A nanobody on the HicA toxin: side chains at a basic surface

The most distinctive residue of this site is an arginine on a helix of the target. It has a second arginine beside it and a lysine one turn away, so the patch is strongly basic. The target is the HicA toxin of a toxin-antitoxin system from Eubacteriales, and the binder is a nanobody. No binding was measured: the structures are computer models, and each effect on binding is a prediction scored from them.

Target sequence: MPYRFTTGDIKKIARRLGLQKIRDKVWSGIDINGQFLQTYIHDHGDGVQVKTGTAKRQAEQMGFKDLEDMYDFLKDNKRTR
Starting binder sequence: QVQLVETGGGLVQAGGSLRLSCAASGNISRFYVMGWYRQAPGKQRELVAAIRNDGTSAYADSVQGRFTISRDNAKNAVYLQMNSLTPEDTAVYFCNAGEEFSDDSDYNPSYWGQGTQVTVSS

Structure prediction before any mutation:
């Protein structure tokens, strides 16, 4: 089952994790597993669908097991594990 | 409306230690994540250490094992203990605080201090 994310979804996940946008497209803070995170969120607009490969890389950087784990986090409105 | 003020910076010899403090005008228990960032001359601001309201802390690889972030709600302050300093740690250090995510907002409100200079000489 394909999991689909927009840029807006990724930014919402970042906000729920408590990440700070420290400059254009650069977010930093603590990932889902309590580890250091500084990541780039490529932003061409909140409604733009993120390609699957980019979404997988983003999930790994944020500490998610896979796209399903990241989707469940977005759907369940959780901040951390 | 929230003000963060950093203190504790200064000149120190390589191998030395400093303790930075960040005092907040509001109750820090309201912030979900607080952190220390640094910016060296000609470089971009980077996260050094962050601490969540449950005490979970994370560190940049370059400072892991040398720096410790802590928060003290009774003193309404966040600290950065910096040990085994090297010239590469020379930067202005900024305190940052972010409020909890709200369904009513597209943003988590966040606040920055004005910074404190740390200079590490050989």

Binder residues are counted straight along the chain, not by an antibody scheme. The arginine is the target's Arg15, with Arg16 and Lys12 as its neighbors. In the starting model, the binder's third loop (CDR3) covered this patch, with Phe101 packed on all three residues and Asn108 bonded to Arg15. The second loop (CDR2) lay over the target's Ile30, Asp31 and Gly34, while Tyr32 of the first loop (CDR1) sat on Leu17 and Gly18. Framework residues lined the strands around Ile22, Arg23 and Phe36.

The first step was A50I, in CDR2. With this edit, the binder was predicted to hold the target much less firmly. Ala50 had packed on the target's Ile30, and Ile50 packed on both Gly29 and Ile30. Nearby, however, Thr56 lost its packing on Gly34, and the backbone of Asp106 lost its hydrogen bond to Arg15. The larger side chain may have been too bulky for this close contact. The starting design remained the best design so far.

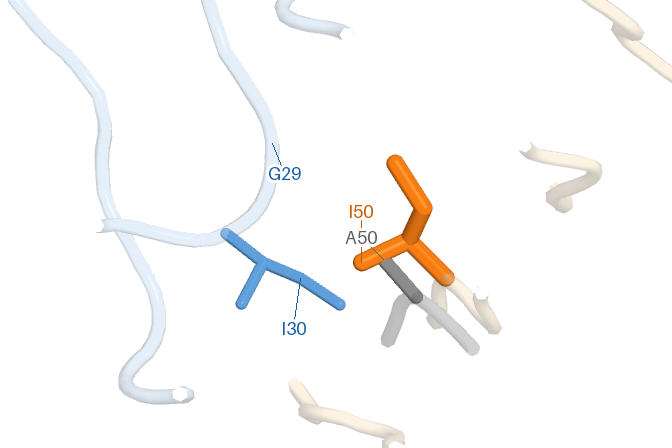
A50I beside the target's Gly29 and Ile30, with the old side chain in gray, the new one in orange and the target in blue. Throughout, dashed lines are the polar contacts of just the one model drawn; the discussion ignores those that don't recur across predictions.

The next step joined two edits, V33T in CDR1 and T56K in CDR2. In the V33T+T56K variant, modelled recognition of the target was far poorer than in the best design so far. Val33 had made only marginal contact with the target, and Thr33 gained a hydrogen bond to the backbone of Leu17. Lys56 found no steady partner where Thr56 had packed on Gly34. The long, charged lysine probably suited that spot badly, but the pair cannot show how much each edit contributed. Neither was kept.

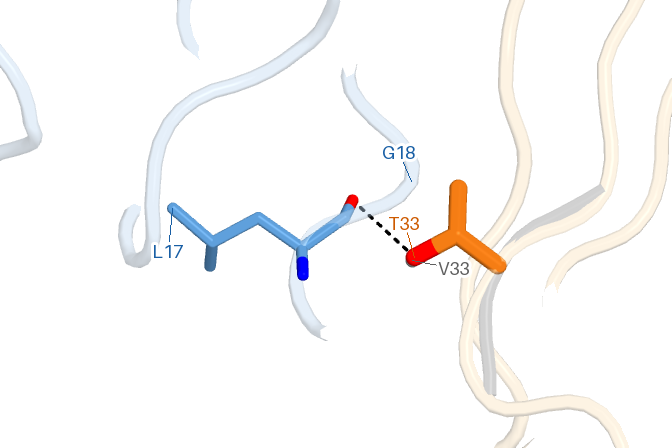
V33T near the target's Leu17 and Gly18, with the old binder laid onto the new pose.

Then came D103E, in CDR3. Judged against the best design so far, the variant's predicted hold on the target was firmer. Asp103 had only grazed the target's Asn77. Glu103 formed a salt bridge with Lys12 and a hydrogen bond to Asn77. Both side chains are acidic, so the likely gain was the extra length, which let the charge meet the lysine. D103E was carried forward, and every later edit was made on top of it.

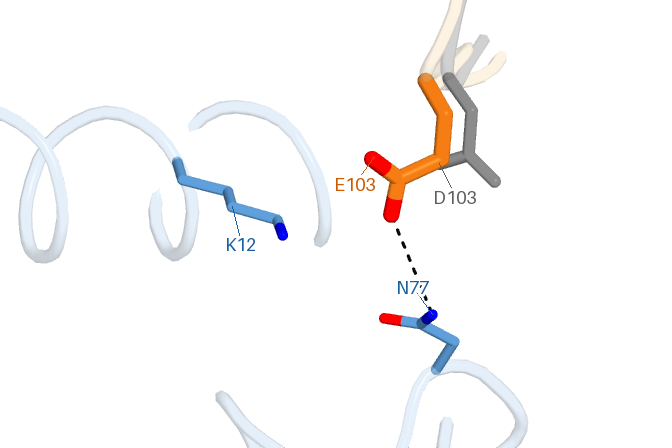
D103E beside the target's Lys12 and Asn77.

T56S returned to CDR2, this time as a single edit. Predicted affinity class for T56S: compromised. Thr56 had packed on the target's Gly34, whereas Ser56 made only slight contact with Ile30. Serine lacks threonine's methyl group, and that small loss may have cost the packing. Several CDR3 hydrogen bonds to Arg15 also disappeared. The edit was dropped.

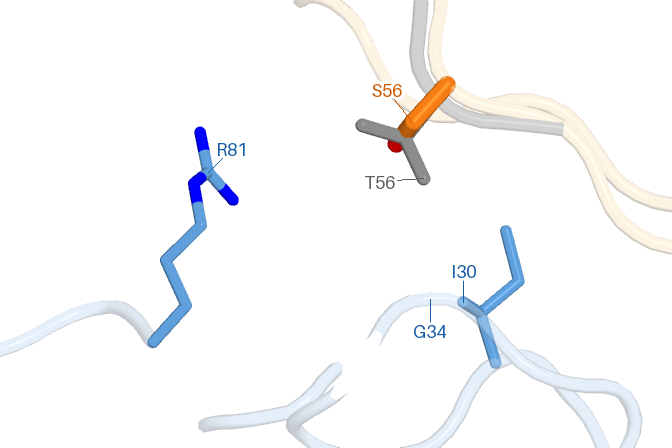
T56S near the target's Ile30, Gly34 and Arg81.

The following step changed two CDR3 positions together, N96L+G98Y. With both in place, the binder was predicted to underperform the best design so far by a wide margin. Leu96 still packed on the target's Gln20, as Asn96 had, and Tyr98 packed on Gly18 and Gln20, where Gly98 had hardly reached. Yet Phe101 lost Lys12, and the backbone of Arg45 lost its hydrogen bond to Arg23. Tyrosine's bulk may have disturbed the neighboring contacts, though the two edits cannot be separated. Both were dropped.

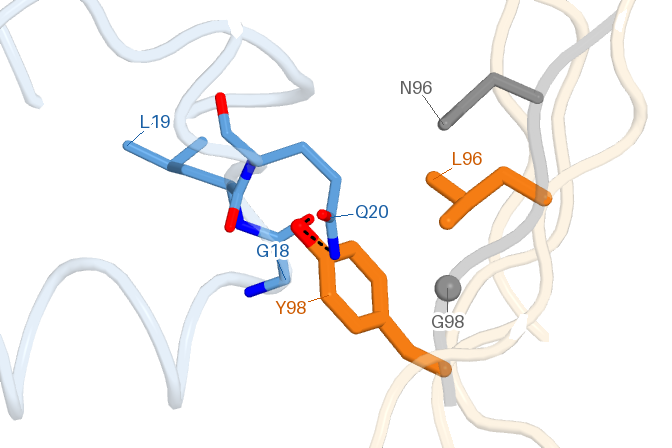
N96L and G98Y near the target's Gly18, Leu19 and Gln20.

F101D+D106Y altered CDR3 over the basic patch. Relative to the best design so far, the pair was predicted to weaken the association with the target. Phe101 had packed on Lys12, Arg15 and Arg16, but Asp101 only brushed Arg15. Tyr106 packed on the target's Asp46, and the salt bridge from Glu103 to Lys12 was lost. An acid might seem ideal beside so much positive charge, but aspartate is short and probably could not replace the broad aromatic surface. The design went back to Phe101 and Asp106.

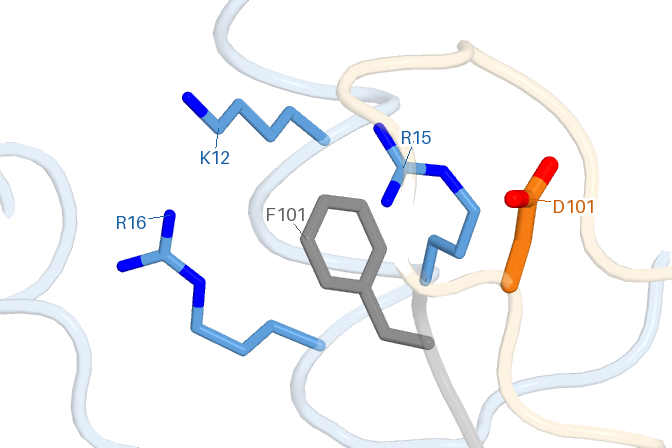
F101D near the target's Lys12, Arg15 and Arg16.

Y59L+F101Q paired a CDR2 edit with another at position 101. With these edits, the binder was predicted to hold the target far less firmly. Residue 59 touched the target's Phe36 only lightly, both as tyrosine and as leucine. Gln101 kept just faint contact with Lys12, Arg15 and Arg16, and Glu103 again lost its salt bridge with Lys12. Glutamine is polar but has no aromatic face, which may be why the packing faded. The pair was not kept, and the share of each edit is unresolved.

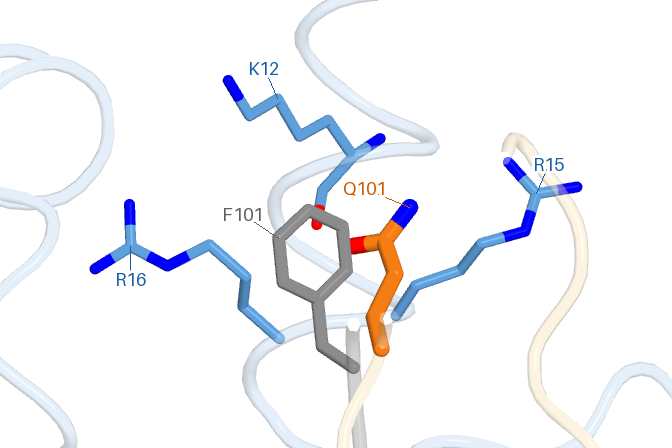
F101Q near the target's Lys12, Arg15 and Arg16.

S105Y was a single edit in CDR3. In the S105Y variant, modelled recognition of the target was about equal to that of the best design so far. Residue 105 used its backbone, not its side chain, to hydrogen-bond with Arg15, and Tyr105 did the same. That probably explains why so large a change in side chain mattered so little. With no clear gain, Ser105 stayed.

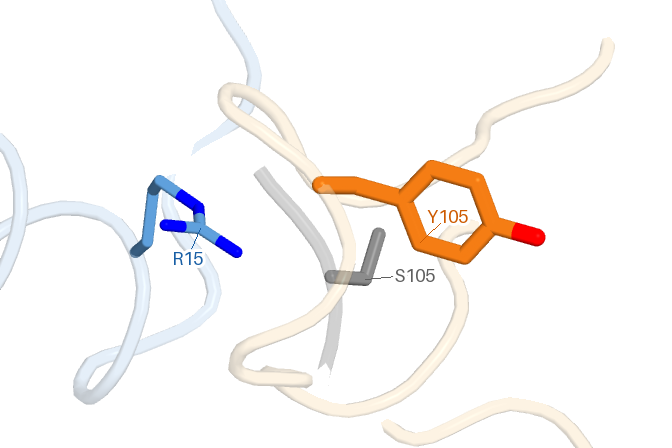
S105Y beside the target's Arg15.

T56H tested position 56 again, alone. Judged against the best design so far, the variant's predicted hold on the target was much looser. His56 lost the packing on Gly34 and made only slight contact with Ile30. Elsewhere, Asn53 and Asp54 gained contacts with the target's Arg81, while CDR3 lost hydrogen bonds to Arg15. The bulkier ring probably fitted poorly against Gly34, although the contacts do not fully account for so large a drop. Thr56 was kept.

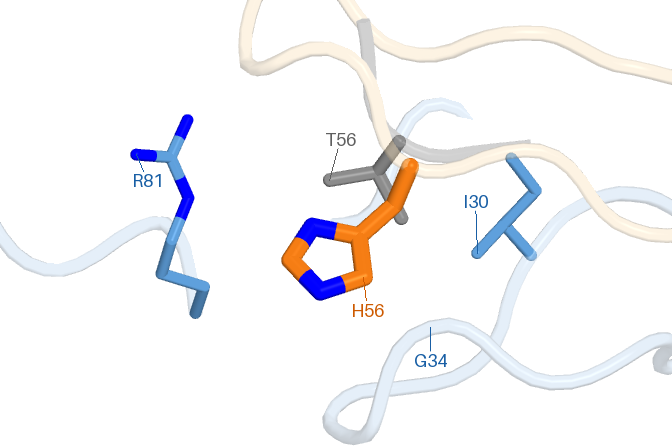
T56H near the target's Ile30, Gly34 and Arg81.

N108R placed a positive charge in CDR3, next to the basic patch. Predicted affinity class for N108R: compromised. Asn108 had packed on Arg15 and hydrogen-bonded with both its backbone and its side chain. Arg108 bonded to the backbones of Arg15 and Arg16 and packed on Gly18, but lost the side-chain bond to Arg15. Repulsion between like charges is a plausible cause. Asn108 was retained.

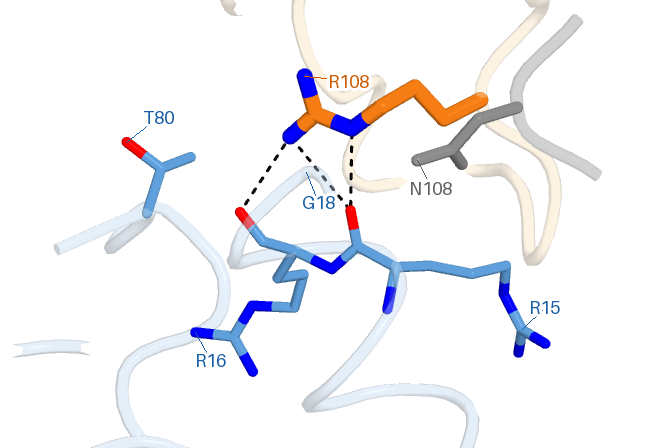
N108R near the target's Arg15, Arg16, Gly18 and Thr80.

Y32K+N96K put two lysines into the binder, in CDR1 and CDR3. With both in place, the binder was predicted to fall far short of the best design so far. Tyr32 had packed on Leu17 and Gly18, and Asn96 on Gln20. Neither lysine could be placed with confidence, so their contacts are unknown. Added positive charge probably suits this basic surface poorly, but the two effects cannot be divided. Both edits were dropped.

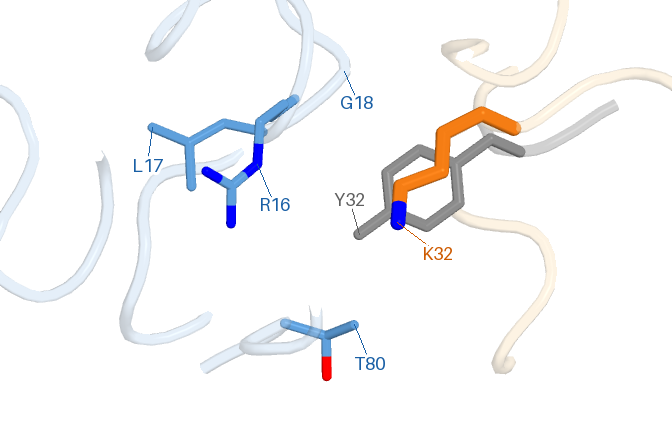
Y32K near the target's Arg16, Leu17, Gly18 and Thr80.

Y32F then removed only the hydroxyl of Tyr32. Relative to the best design so far, it was predicted to leave the association with the target about unaltered. Phe32 packed on Gly18 and Thr80, where Tyr32 had packed on Leu17 and Gly18. The aromatic ring probably matters more here than the hydroxyl. Tyr32 stayed, since the change brought no clear benefit.

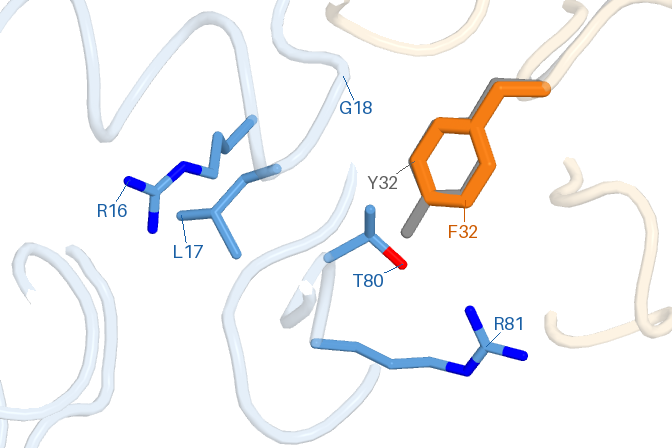
Y32F near the target's Arg16, Leu17, Gly18, Thr80 and Arg81.

Y32H+S110N combined a CDR1 edit with one late in CDR3. With these edits, the binder was predicted to hold the target less firmly. His32 gave up the packing on Leu17 and Gly18 for a hydrogen bond to the backbone of Leu17. Asn110 kept the hydrogen bond to Gln20 that Ser110 had made, and also packed on it. Histidine's smaller, more polar ring may cover this spot less well, but the pair does not prove it. Neither edit was kept.

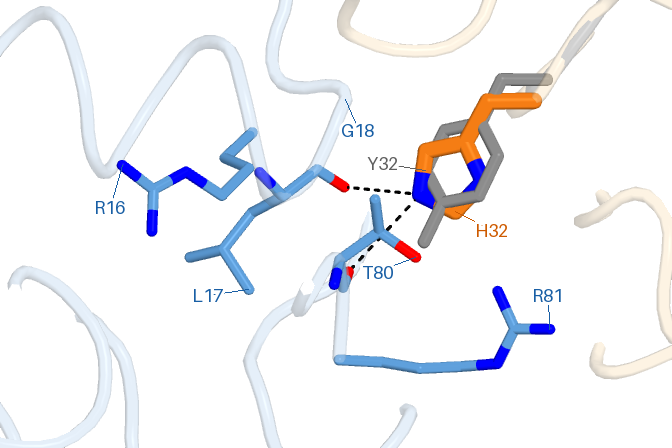
Y32H near the target's Arg16, Leu17, Gly18, Thr80 and Arg81.

F101P+E103D changed two CDR3 residues, the second back to its starting identity. In this variant, modelled recognition of the target was poorer than in the best design so far. Pro101 packed on Arg15 and Arg16 but no longer on Lys12. Asp103 packed on Asn77 without the salt bridge to Lys12. The shorter acid probably fell short of the lysine again, though proline may share the blame. Phe101 and Glu103 were retained.

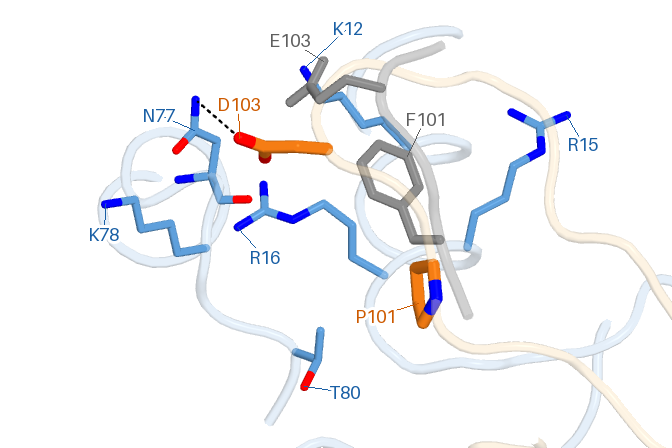
F101P and E103D near the target's Lys12, Arg15, Arg16, Asn77, Lys78 and Thr80.

R52M was a single edit in CDR2. Judged against the best design so far, the variant's predicted hold on the target was far looser. Arg52 had packed on Ile30 and hydrogen-bonded with the backbone of Asp31. Met52 could not be placed with confidence. Methionine is similarly long but could not be expected to replace that hydrogen bond. Arg52 stayed.

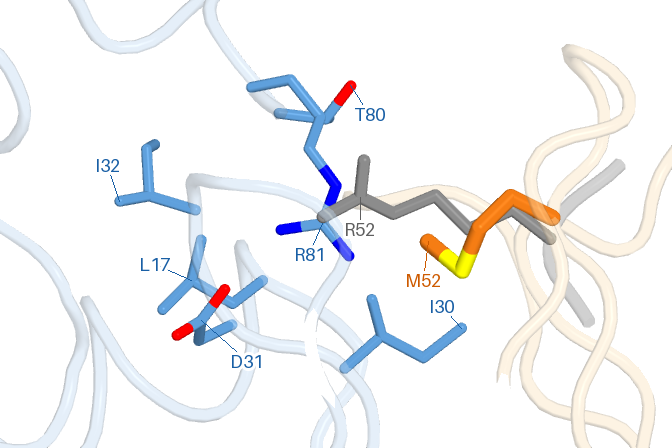
R52M near the target's Leu17, Ile30, Asp31, Ile32, Thr80 and Arg81.

G98L+F101Y again changed two CDR3 positions. Predicted affinity class for G98L+F101Y: improved. Leu98 packed on Gly18, whereas Gly98 had scarcely touched the target. Tyr101 kept all of Phe101's packing on Lys12, Arg15 and Arg16. Tyr37 and Trp112 also gained packing on Gln20, though some hydrogen bonds to Arg15 were lost. Added greasy surface at 98 and a retained aromatic ring at 101 may both have helped, but their shares are unknown. Both edits were carried forward.

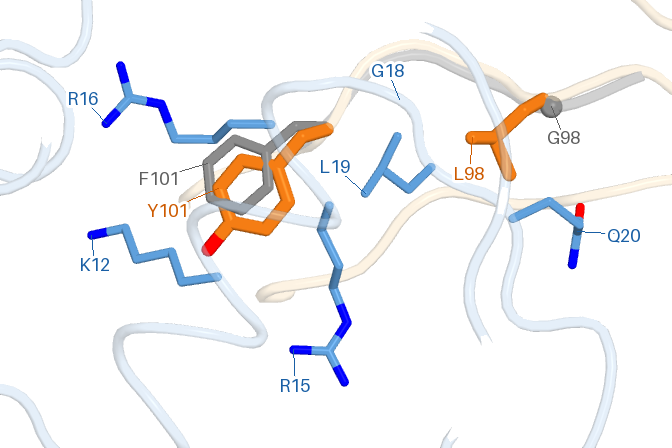
G98L and F101Y near the target's Lys12, Arg15, Arg16, Gly18, Leu19 and Gln20.

The overall best design therefore carries D103E, G98L and F101Y, and it is predicted to bind far better than the starting design.

Final binder sequence: QVQLVETGGGLVQAGGSLRLSCAASGNISRFYVMGWYRQAPGKQRELVAAIRNDGTSAYADSVQGRFTISRDNAKNAVYLQMNSLTPEDTAVYFCNALEEYSEDSDYNPSYWGQGTQVTVSS

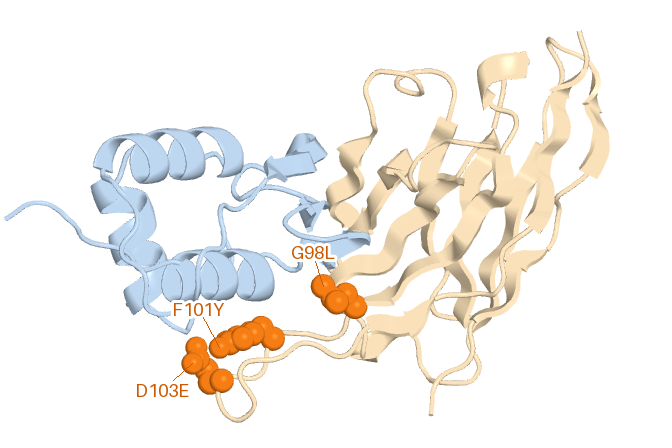
The whole final complex, with the target in pale blue, the binder in pale orange and the changed side chains as orange spheres.

For this target, the predictions favor an aromatic residue at 101, over Lys12, Arg15 and Arg16; aspartate, glutamine and proline all fared worse there, though always alongside another edit. They favor glutamate at 103, long enough to pair with Lys12, and asparagine rather than arginine at 108, beside Arg15. Position 32 appears to want an aromatic ring, with or without a hydroxyl. In CDR2, the predictions favor small Ala50 by Ile30, Arg52 by Asp31, and Thr56 against Gly34, where serine, histidine and, in a pair, lysine all did worse. Leucine at 98 looks promising and tyrosine less so, but both were tried only in pairs. Position 105 seems tolerant, since its backbone makes the contact. Above all, the predictions advise against adding positive charge near the basic patch, and against trading well-packed side chains for ones that merely look compatible in charge or polarity.